Designing a minibinder against a Tetrahymena GNAT family acetyltransferase

The binder covered an exposed β-strand edge, along with neighbouring loops and helix ends, on a GNAT family acetyltransferase from Tetrahymena thermophila. Nothing was measured: the structures were computed, and every binding outcome was inferred from them.

Target sequence: MQLLKSNTIKIKTYYSHKLKTEMVAIYNPGNMEDEDILVIYDQVELLQNQVPCYHFYIVCKQDMNIAGHISLRTKTSYEEEYLWGNMGYTVNPKYQGRRYAYKASKLVIGFARKCKMNQIYMTVDPTNIASIKTILNLGGYYLETIEVPKDSSLYQVEQCDISCRYCVYI

Starting binder, 71 residues: MSGFSEITPTFEFEIDEDRDQDEVEERVEEVKESVLRAIERAGLAEDPDVRFIVYIDLFDRFVRIDVTIRR

Here is the predicted structure of the unmutated complex.
């Protein structure tokens, strides 16, 4: 490794204070698949608090159409990320009932492990029984019901006053 | 803050075909430590914040490290 010898760092003065550091690792997840679906990596964005959010399309292998979307946030320690959870998905109505949310979630959990995550938080409207069943099939367990602030992005998208938060150990 | 408030060096290196993710991450830590030592030895600005954004691409087999040094 020779890049550090390029003198690309310009430091003016020395002080006695300790350095404050942080590191954000961003991985290229590649595309993932099982026998029925492809999970196609779309992009990663750095959210306001430097939290990586990976975006994937769910593609049905039988017709090669986009069947849905799944995302992964690698932290939930800030208010907006806490409300959204780590992992969320949408499956288009035509493709519902094929376990695509479950299958895509299993694949993304594999990627989450490579990101050194130990658990996946998922939040869900308590009336969304299908999504709750998917979370339970992933081995998730209920943690709490949280209020969704009306000025949050989650409220603006989902229009729900409350959300149930689940944890999947991975 | 005379002349700079932020320095943004970038470091890149290729990943040998036989390196796995753990080996790559170990090398990233070595680079991070080397950068921090270089900042300290150069008489760095008072109490800088140092941020590393590390892109690890095991498919295209390269690493990019974007460093932000703020006063």
């Amino acid at each position: 490794m020779q890049l550090l010898k390029s003198n690309t760092i310009k430091i003016k003065t020395y002080y006695s204070h300790k350095l404050k550091t942080e590191m954000v690792a961003i991985y290229n997840p590649g595309n993932m698949e099982d026998e029925d679906i492809l999970v196609i990596y779309d992009q990663v964005e750095l959210l306001q608090n430097q939290v990586p959010c990976y975006h994937f399309y769910i593609v049905c292998k039988q017709d090669m159409n986009i069947a849905g979307h799944i995302s992964l946030r690698t932290k939930t320690s800030y208010e907006e990320e806490y409300l959204w959870g780590n992992m969320g998905y949408t499956v288009n109505p035509k493709y519902q009932g094929r376990r695509y949310a479950y299958k895509a979630s299993k694949l993304v959990i594999g990627f989450a492990r490579k990101c050194k995550m130990n658990q996946i938080y998922m939040t869900v409207d308590p009336t969304n029984i299908a999504s709750i069943k998917t979370i339970l099939n992933l081995g998730g367990y209920y943690l709490e019901t949280i209020e969704v602030p009306k000025d949050s992005s989650l409220y603006q998208v989902e229009q729900c006053d409350i959300s149930c938060r689940y944890c999947v150990y991975i | 803050m005379s002349g700079f408030s932020e320095i943004t060096p970038t470091f890149e290196f290729e990943i040998d075909e036989d390196r796995d993710q753990d080996e790559v991450e170990e090398r990233v830590e070595e680079v991070k430590e080397s950068v921090l030592r270089a900042i300290e030895r150069a008489g760095l600005a008072e109490d800088p914040d140092v941020r590393f954004i590390v892109y690890i691409d095991l498919f295209d087999r390269f690493v990019r490290i974007d460093v932000t040094i703020r006063r």

In the starting model, the binder's second strand paired with the target's backbone from Lys20 to Asn28. The binder's helix lay alongside, reaching target Leu19, Thr21, Tyr27, Lys114 and Lys116. All mutations below were in the binder, and each variant was built on and compared with the best design so far, called the template.

1. K32R and F59I gave a large predicted gain of affinity. On the helix, Lys32 had only brushed target Met23, while Arg32 brushed both Met23 and Thr21. In the loop after the pairing strand, Phe59 had rested on target Asn28, Pro29 and Gly30, and the smaller Ile59 kept only Asn28. The binder also shifted position, and these contacts did not explain so large a gain. Both mutations entered the template.

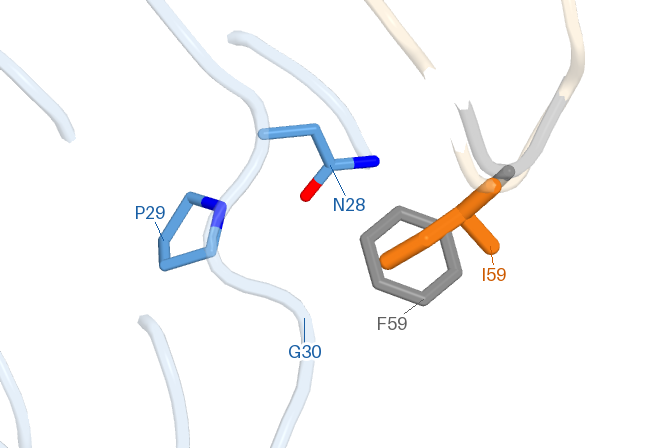
F59I by target Asn28, Pro29 and Gly30, with the old binder laid onto the new pose (old side chain gray, new one orange, target residues blue). Throughout, dashed lines are the polar contacts of just the one model drawn; only those that persist from model to model count as bonds in the text.

2. With E29M, A45G, P48V and D49N engineered in, the binder was expected to be a tighter partner. Glu29 had made no steady contact, whereas Met29 packed from the helix onto target Met23, a plausible hydrophobic gain. Gly45 and Val48 made faint new contacts around target Leu19, and Asn49 lay against target Lys20 as Asp49 had. All four were carried forward, with their individual contributions unresolved.

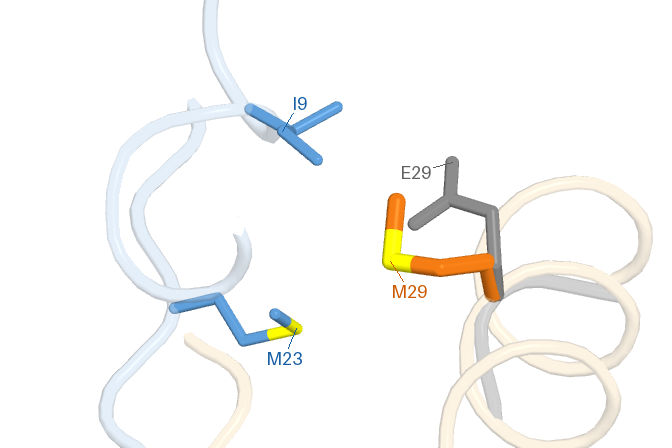
E29M near target Ile9 and Met23, with the old binder overlaid on the new pose.

3. G3D and R51K were predicted to leave binding about as it was. Position 3 stayed clear of the target, and on the strand Lys51 packed against target Glu22 and Gln50 just as Arg51 had. Either long, positive side chain seemed to suit the acidic neighbour. The template was unchanged.

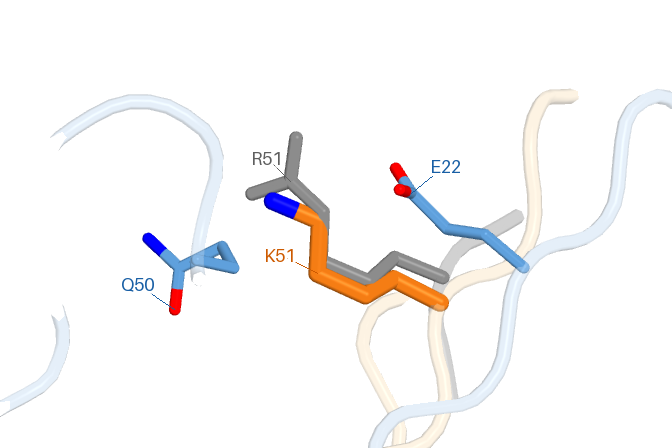
R51K beside target Glu22 and Gln50.

4. For E25M and N49Q, the prediction was a loss of affinity. Glu25 on the helix had hydrogen-bonded to target Tyr27 and formed a salt bridge with Lys116. Uncharged Met25 did neither and merely grazed target Met23, which was the likeliest cost. Gln49 also had less contact with target Lys20, and the pose moved. Neither mutation was kept.

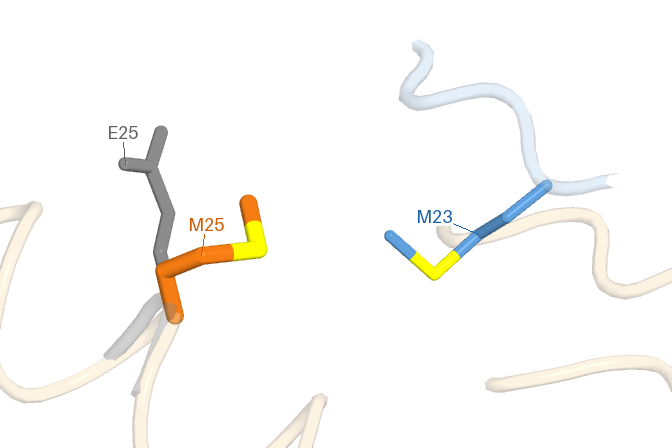
E25M near target Met23, with the old binder overlaid on the new pose.

5. Carrying Q21D and R51H, the binder was modelled as a far looser partner. Gln21 had packed on target Tyr27 and hydrogen-bonded to the backbone of Lys114. Asp21 instead formed a salt bridge with target Lys116, while binder Asp22 and Glu25 lost theirs and Glu25 lost its bond to Tyr27. His51 hydrogen-bonded to target Glu22 and traded Gln50 for Tyr15 in a shifted pose. The new bonds apparently could not replace the old network, and the template stood.

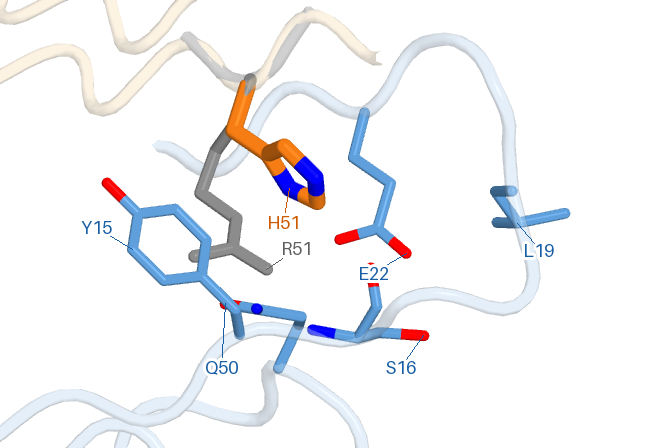
R51H among target Tyr15, Ser16, Leu19, Glu22 and Gln50, with the old binder overlaid on the new pose.

6. Q21R and L36M greatly weakened predicted binding. Arg21 lay against target Lys116 without Gln21's backbone bond, and binder Asp22 lost its salt bridge, perhaps because a positive charge now crowded that lysine. Farther along the helix, Leu36 had packed on target Tyr15, Leu19 and Thr21, but Met36 only skimmed Thr21. The pose shifted, and both mutations were dropped.

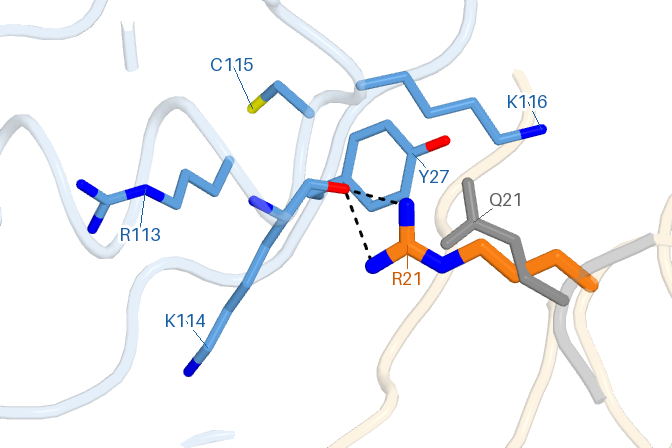
Q21R by target Tyr27, Arg113, Lys114, Cys115 and Lys116, with the old binder overlaid on the new pose.

7. The computed result of V28I, R32K, A42L and V48P was lower affinity. In the template, Arg32 hydrogen-bonded to target Thr21. Lys32 packed on target Met23 instead, as did the enlarged Ile28. Leu42 made no steady contact, and Pro48 only brushed target Lys20. Binder Gln21 and Glu25 also lost their hydrogen bonds, so extra packing on Met23 seemed a poor exchange for the helix's polar contacts. None was kept.

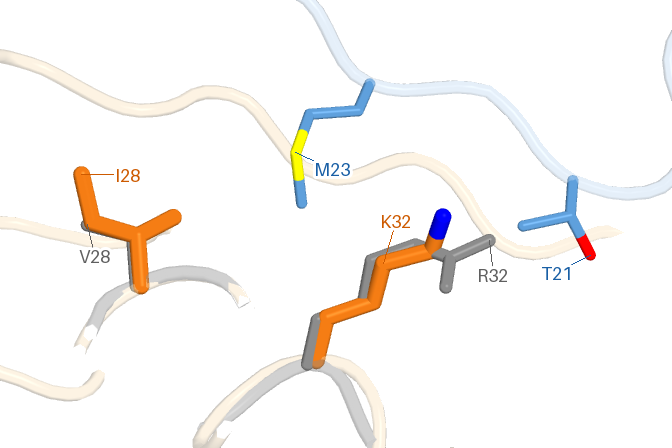
R32K and V28I near target Thr21 and Met23, with the old binder overlaid on the new pose.

8. With R32E and Y55N, the target was expected to find the binder a much looser partner. Glu32 also gave up the bond to target Thr21 and lay on Met23. On the strand, Tyr55 had covered target Ile26, which small, polar Asn55 scarcely reached. Polar contacts from binder Gln21, Asp22 and Glu25 disappeared too. Either mutation could have been responsible, and the template stayed.

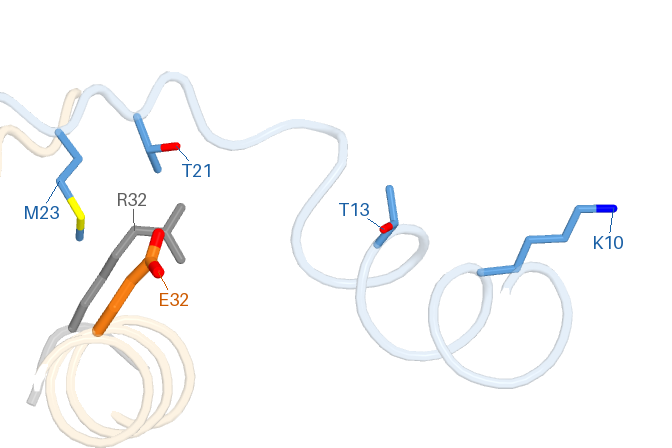
R32E near target Lys10, Thr13, Thr21 and Met23.

9. E40G, Y55E and I59V were predicted to weaken binding sharply. Glu55 hardly reached target Ile26, again suggesting that this hydrophobic residue favored the cover of a ring. Gly40 lost Glu40's light contacts with target Tyr15, Lys18 and Leu19, and glycine may also have destabilized the helix. Val59, like Ile59, only grazed the target around Asn28 and Gly30. The pose moved, and the variant was set aside.

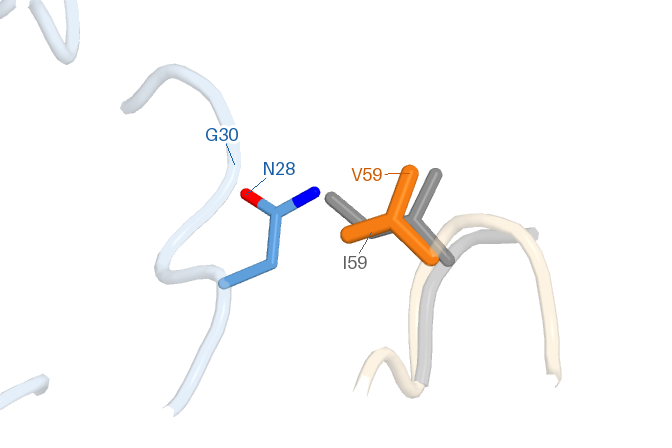
I59V by target Asn28 and Gly30, with the old binder overlaid on the new pose.

10. L36K, R37Q and D57Q brought a large predicted loss of affinity. The binder could not be placed reliably, so only the old contacts offered clues. Leu36 had sat on target Tyr15, Leu19 and Thr21, a largely hydrophobic patch probably ill suited to lysine. Arg37 had only brushed target Tyr15, while Asp57 had hydrogen-bonded to target Asn28 at the strand's end. The template was retained.

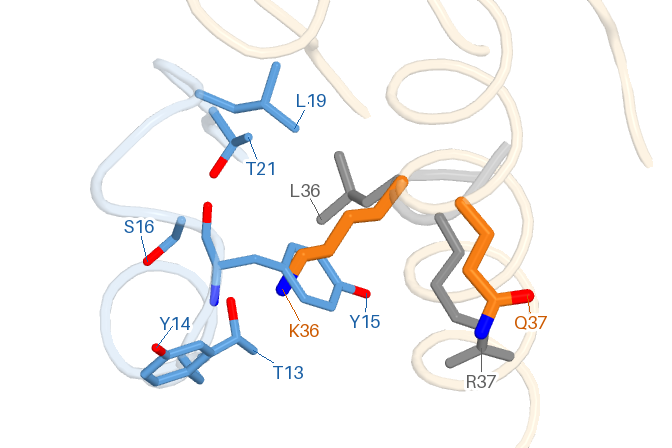
L36K and R37Q near target Thr13, Tyr14, Tyr15, Ser16, Leu19 and Thr21, with the variant laid onto the earlier pose.

11. Given F52Y and I56A, the binder was expected to be a far weaker partner. Again no trustworthy pose emerged. Both positions had paired backbones with the target, with Phe52 packing on target Met23 and Ile56 on Tyr27. Adding a hydroxyl to one and truncating the other may have spoiled that packing or the binder's own core. Neither was kept.

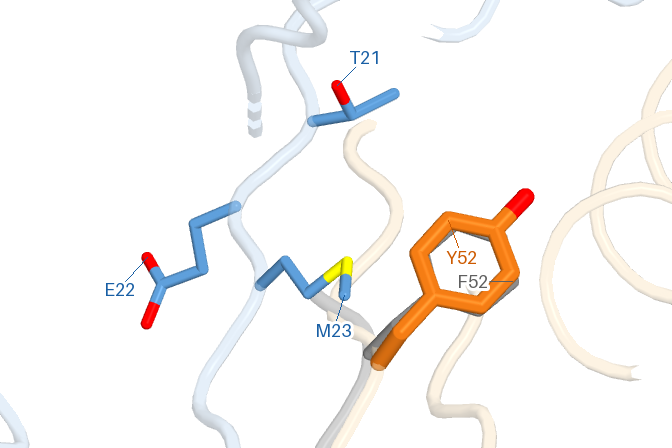
F52Y beside target Thr21, Glu22 and Met23.

12. E25D, R32E and I53V weakened modelled binding considerably. Asp25 kept the charge but made no steady contact, suggesting that glutamate's extra methylene was needed to reach target Tyr27 and Lys116. Glu32 again lacked the bond to target Thr21, and on the strand Val53 touched target Ile26 where Ile53 had touched Leu46. Binder Gln21, Asp22 and Met29 lost contacts as well. The template held.

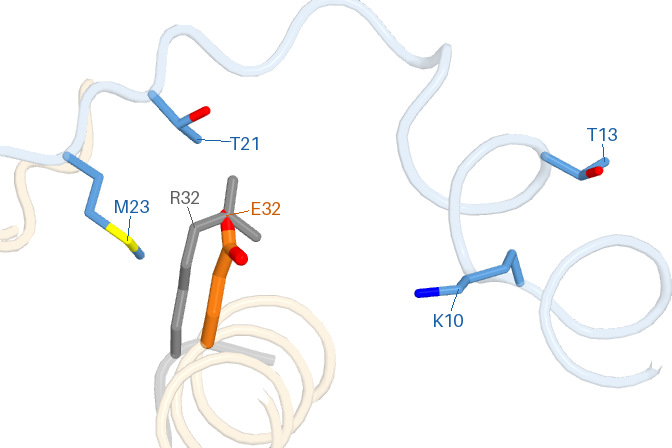
R32E among target Lys10, Thr13, Thr21 and Met23.

13. For L44F, D47G and L58M, the prediction was a gain of affinity. None of these loop positions had made steady contact, and afterwards only Phe44 lightly touched target Leu19. However, binder Val48 gained a backbone hydrogen bond with target Lys20. A flexible glycine just before it may have helped the strand settle, though no variant tested that alone. All three joined the template.

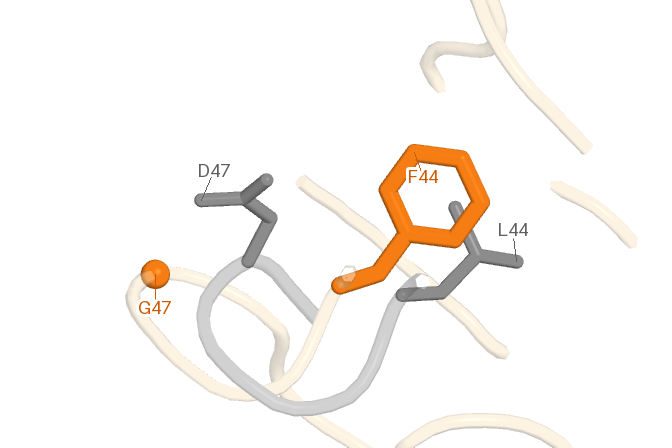
L44F and D47G, with no target residue close enough to be drawn.

14. With E33V and R37N, the binder was expected to be an essentially unchanged partner. Glu33 had packed on target Thr13, and Val33 met Tyr15 instead. Asn37, replacing an arginine with no steady contact, packed on target Tyr14 and hydrogen-bonded to the Tyr15 backbone. Binder Ile59 lost its contact with target Asn28. The new helix contacts brought no net benefit and were not carried forward.

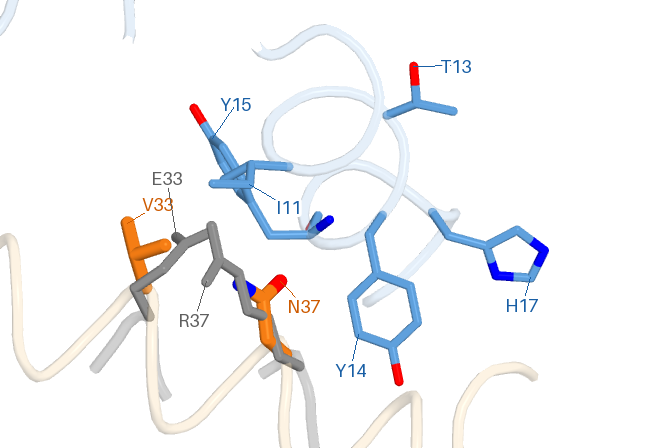
R37N and E33V near target Ile11, Thr13, Tyr14, Tyr15 and His17.

15. R37H and D60E left predicted binding about the same. His37 also reached target Tyr14. In the loop, Glu60 lost Asp60's faint contact with target Asn28, and Ile59 again slipped off that residue. Both spots appeared to be tolerant margins of the interface, and the template stayed.

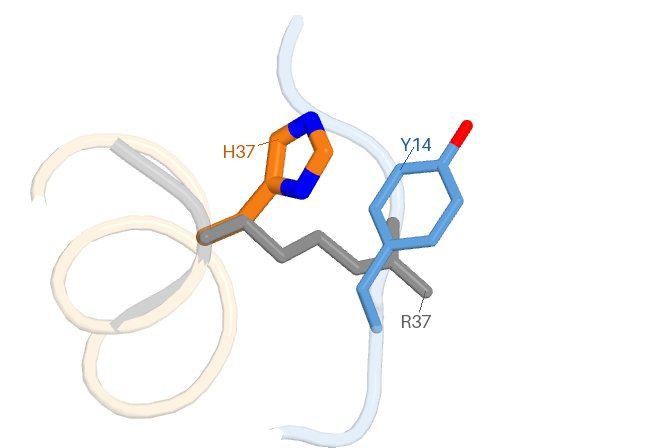
R37H by target Tyr14, with the old binder overlaid on the new pose.

16. E25S, E30M and F52A produced a large computed loss of affinity. No reliable placement was found. Serine lacked the reach and charge that Glu25 had used at target Tyr27 and Lys116, and alanine removed the ring that had packed on target Met23. Glu30 had made no steady contact, so the other two mutations were the likelier causes. None was kept.

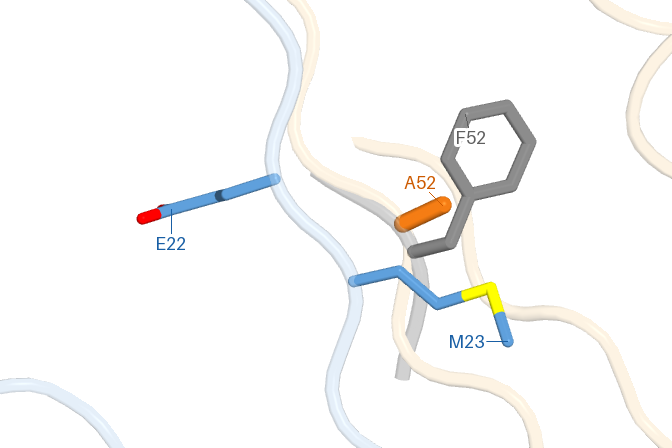
F52A by target Glu22 and Met23, with the variant laid onto the earlier pose.

The best design was variant 13, which combined E29M, K32R, L44F, A45G, D47G, P48V, D49N, L58M and F59I. It had a confidently modelled interface and was predicted to bind far better than the starting binder.

Final binder: MSGFSEITPTFEFEIDEDRDQDEVEERVMEVRESVLRAIERAGFGEGVNVRFIVYIDMIDRFVRIDVTIRR

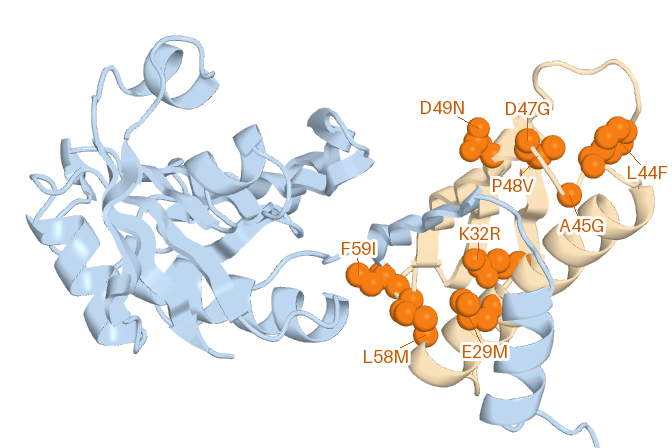
The final complex, with the target pale blue, the binder pale orange and side chains that differ from the start as orange spheres.

Since mutations always came in groups, the preferences of single positions remained inferences. The predictions favored a binder strand paired with target Lys20 to Asn28 through positions 48, 50, 52, 54 and 56. Along it, they favored hydrophobic Phe52 and Val54 on target Met23, Tyr55 on Ile26 and Ile56 on Tyr27, with a long basic residue at 51 beside Glu22 and Asp57 bonding to Asn28.

On the binder's helix, they favored Gln21, Asp22 and a full-length Glu25 for the polar site formed by target Tyr27, Lys114 and Lys116. Farther along, they favored Met29 on target Met23, Arg32 at Thr21 and Leu36 on Leu19. Binder positions 3, 33, 37 and 60 looked tolerant. The changes to avoid were a charge at 21, a shorter or neutral residue at 25, replacement of Arg32, Leu36 or Phe52, and loss of hydrophobic bulk at 55 or 56.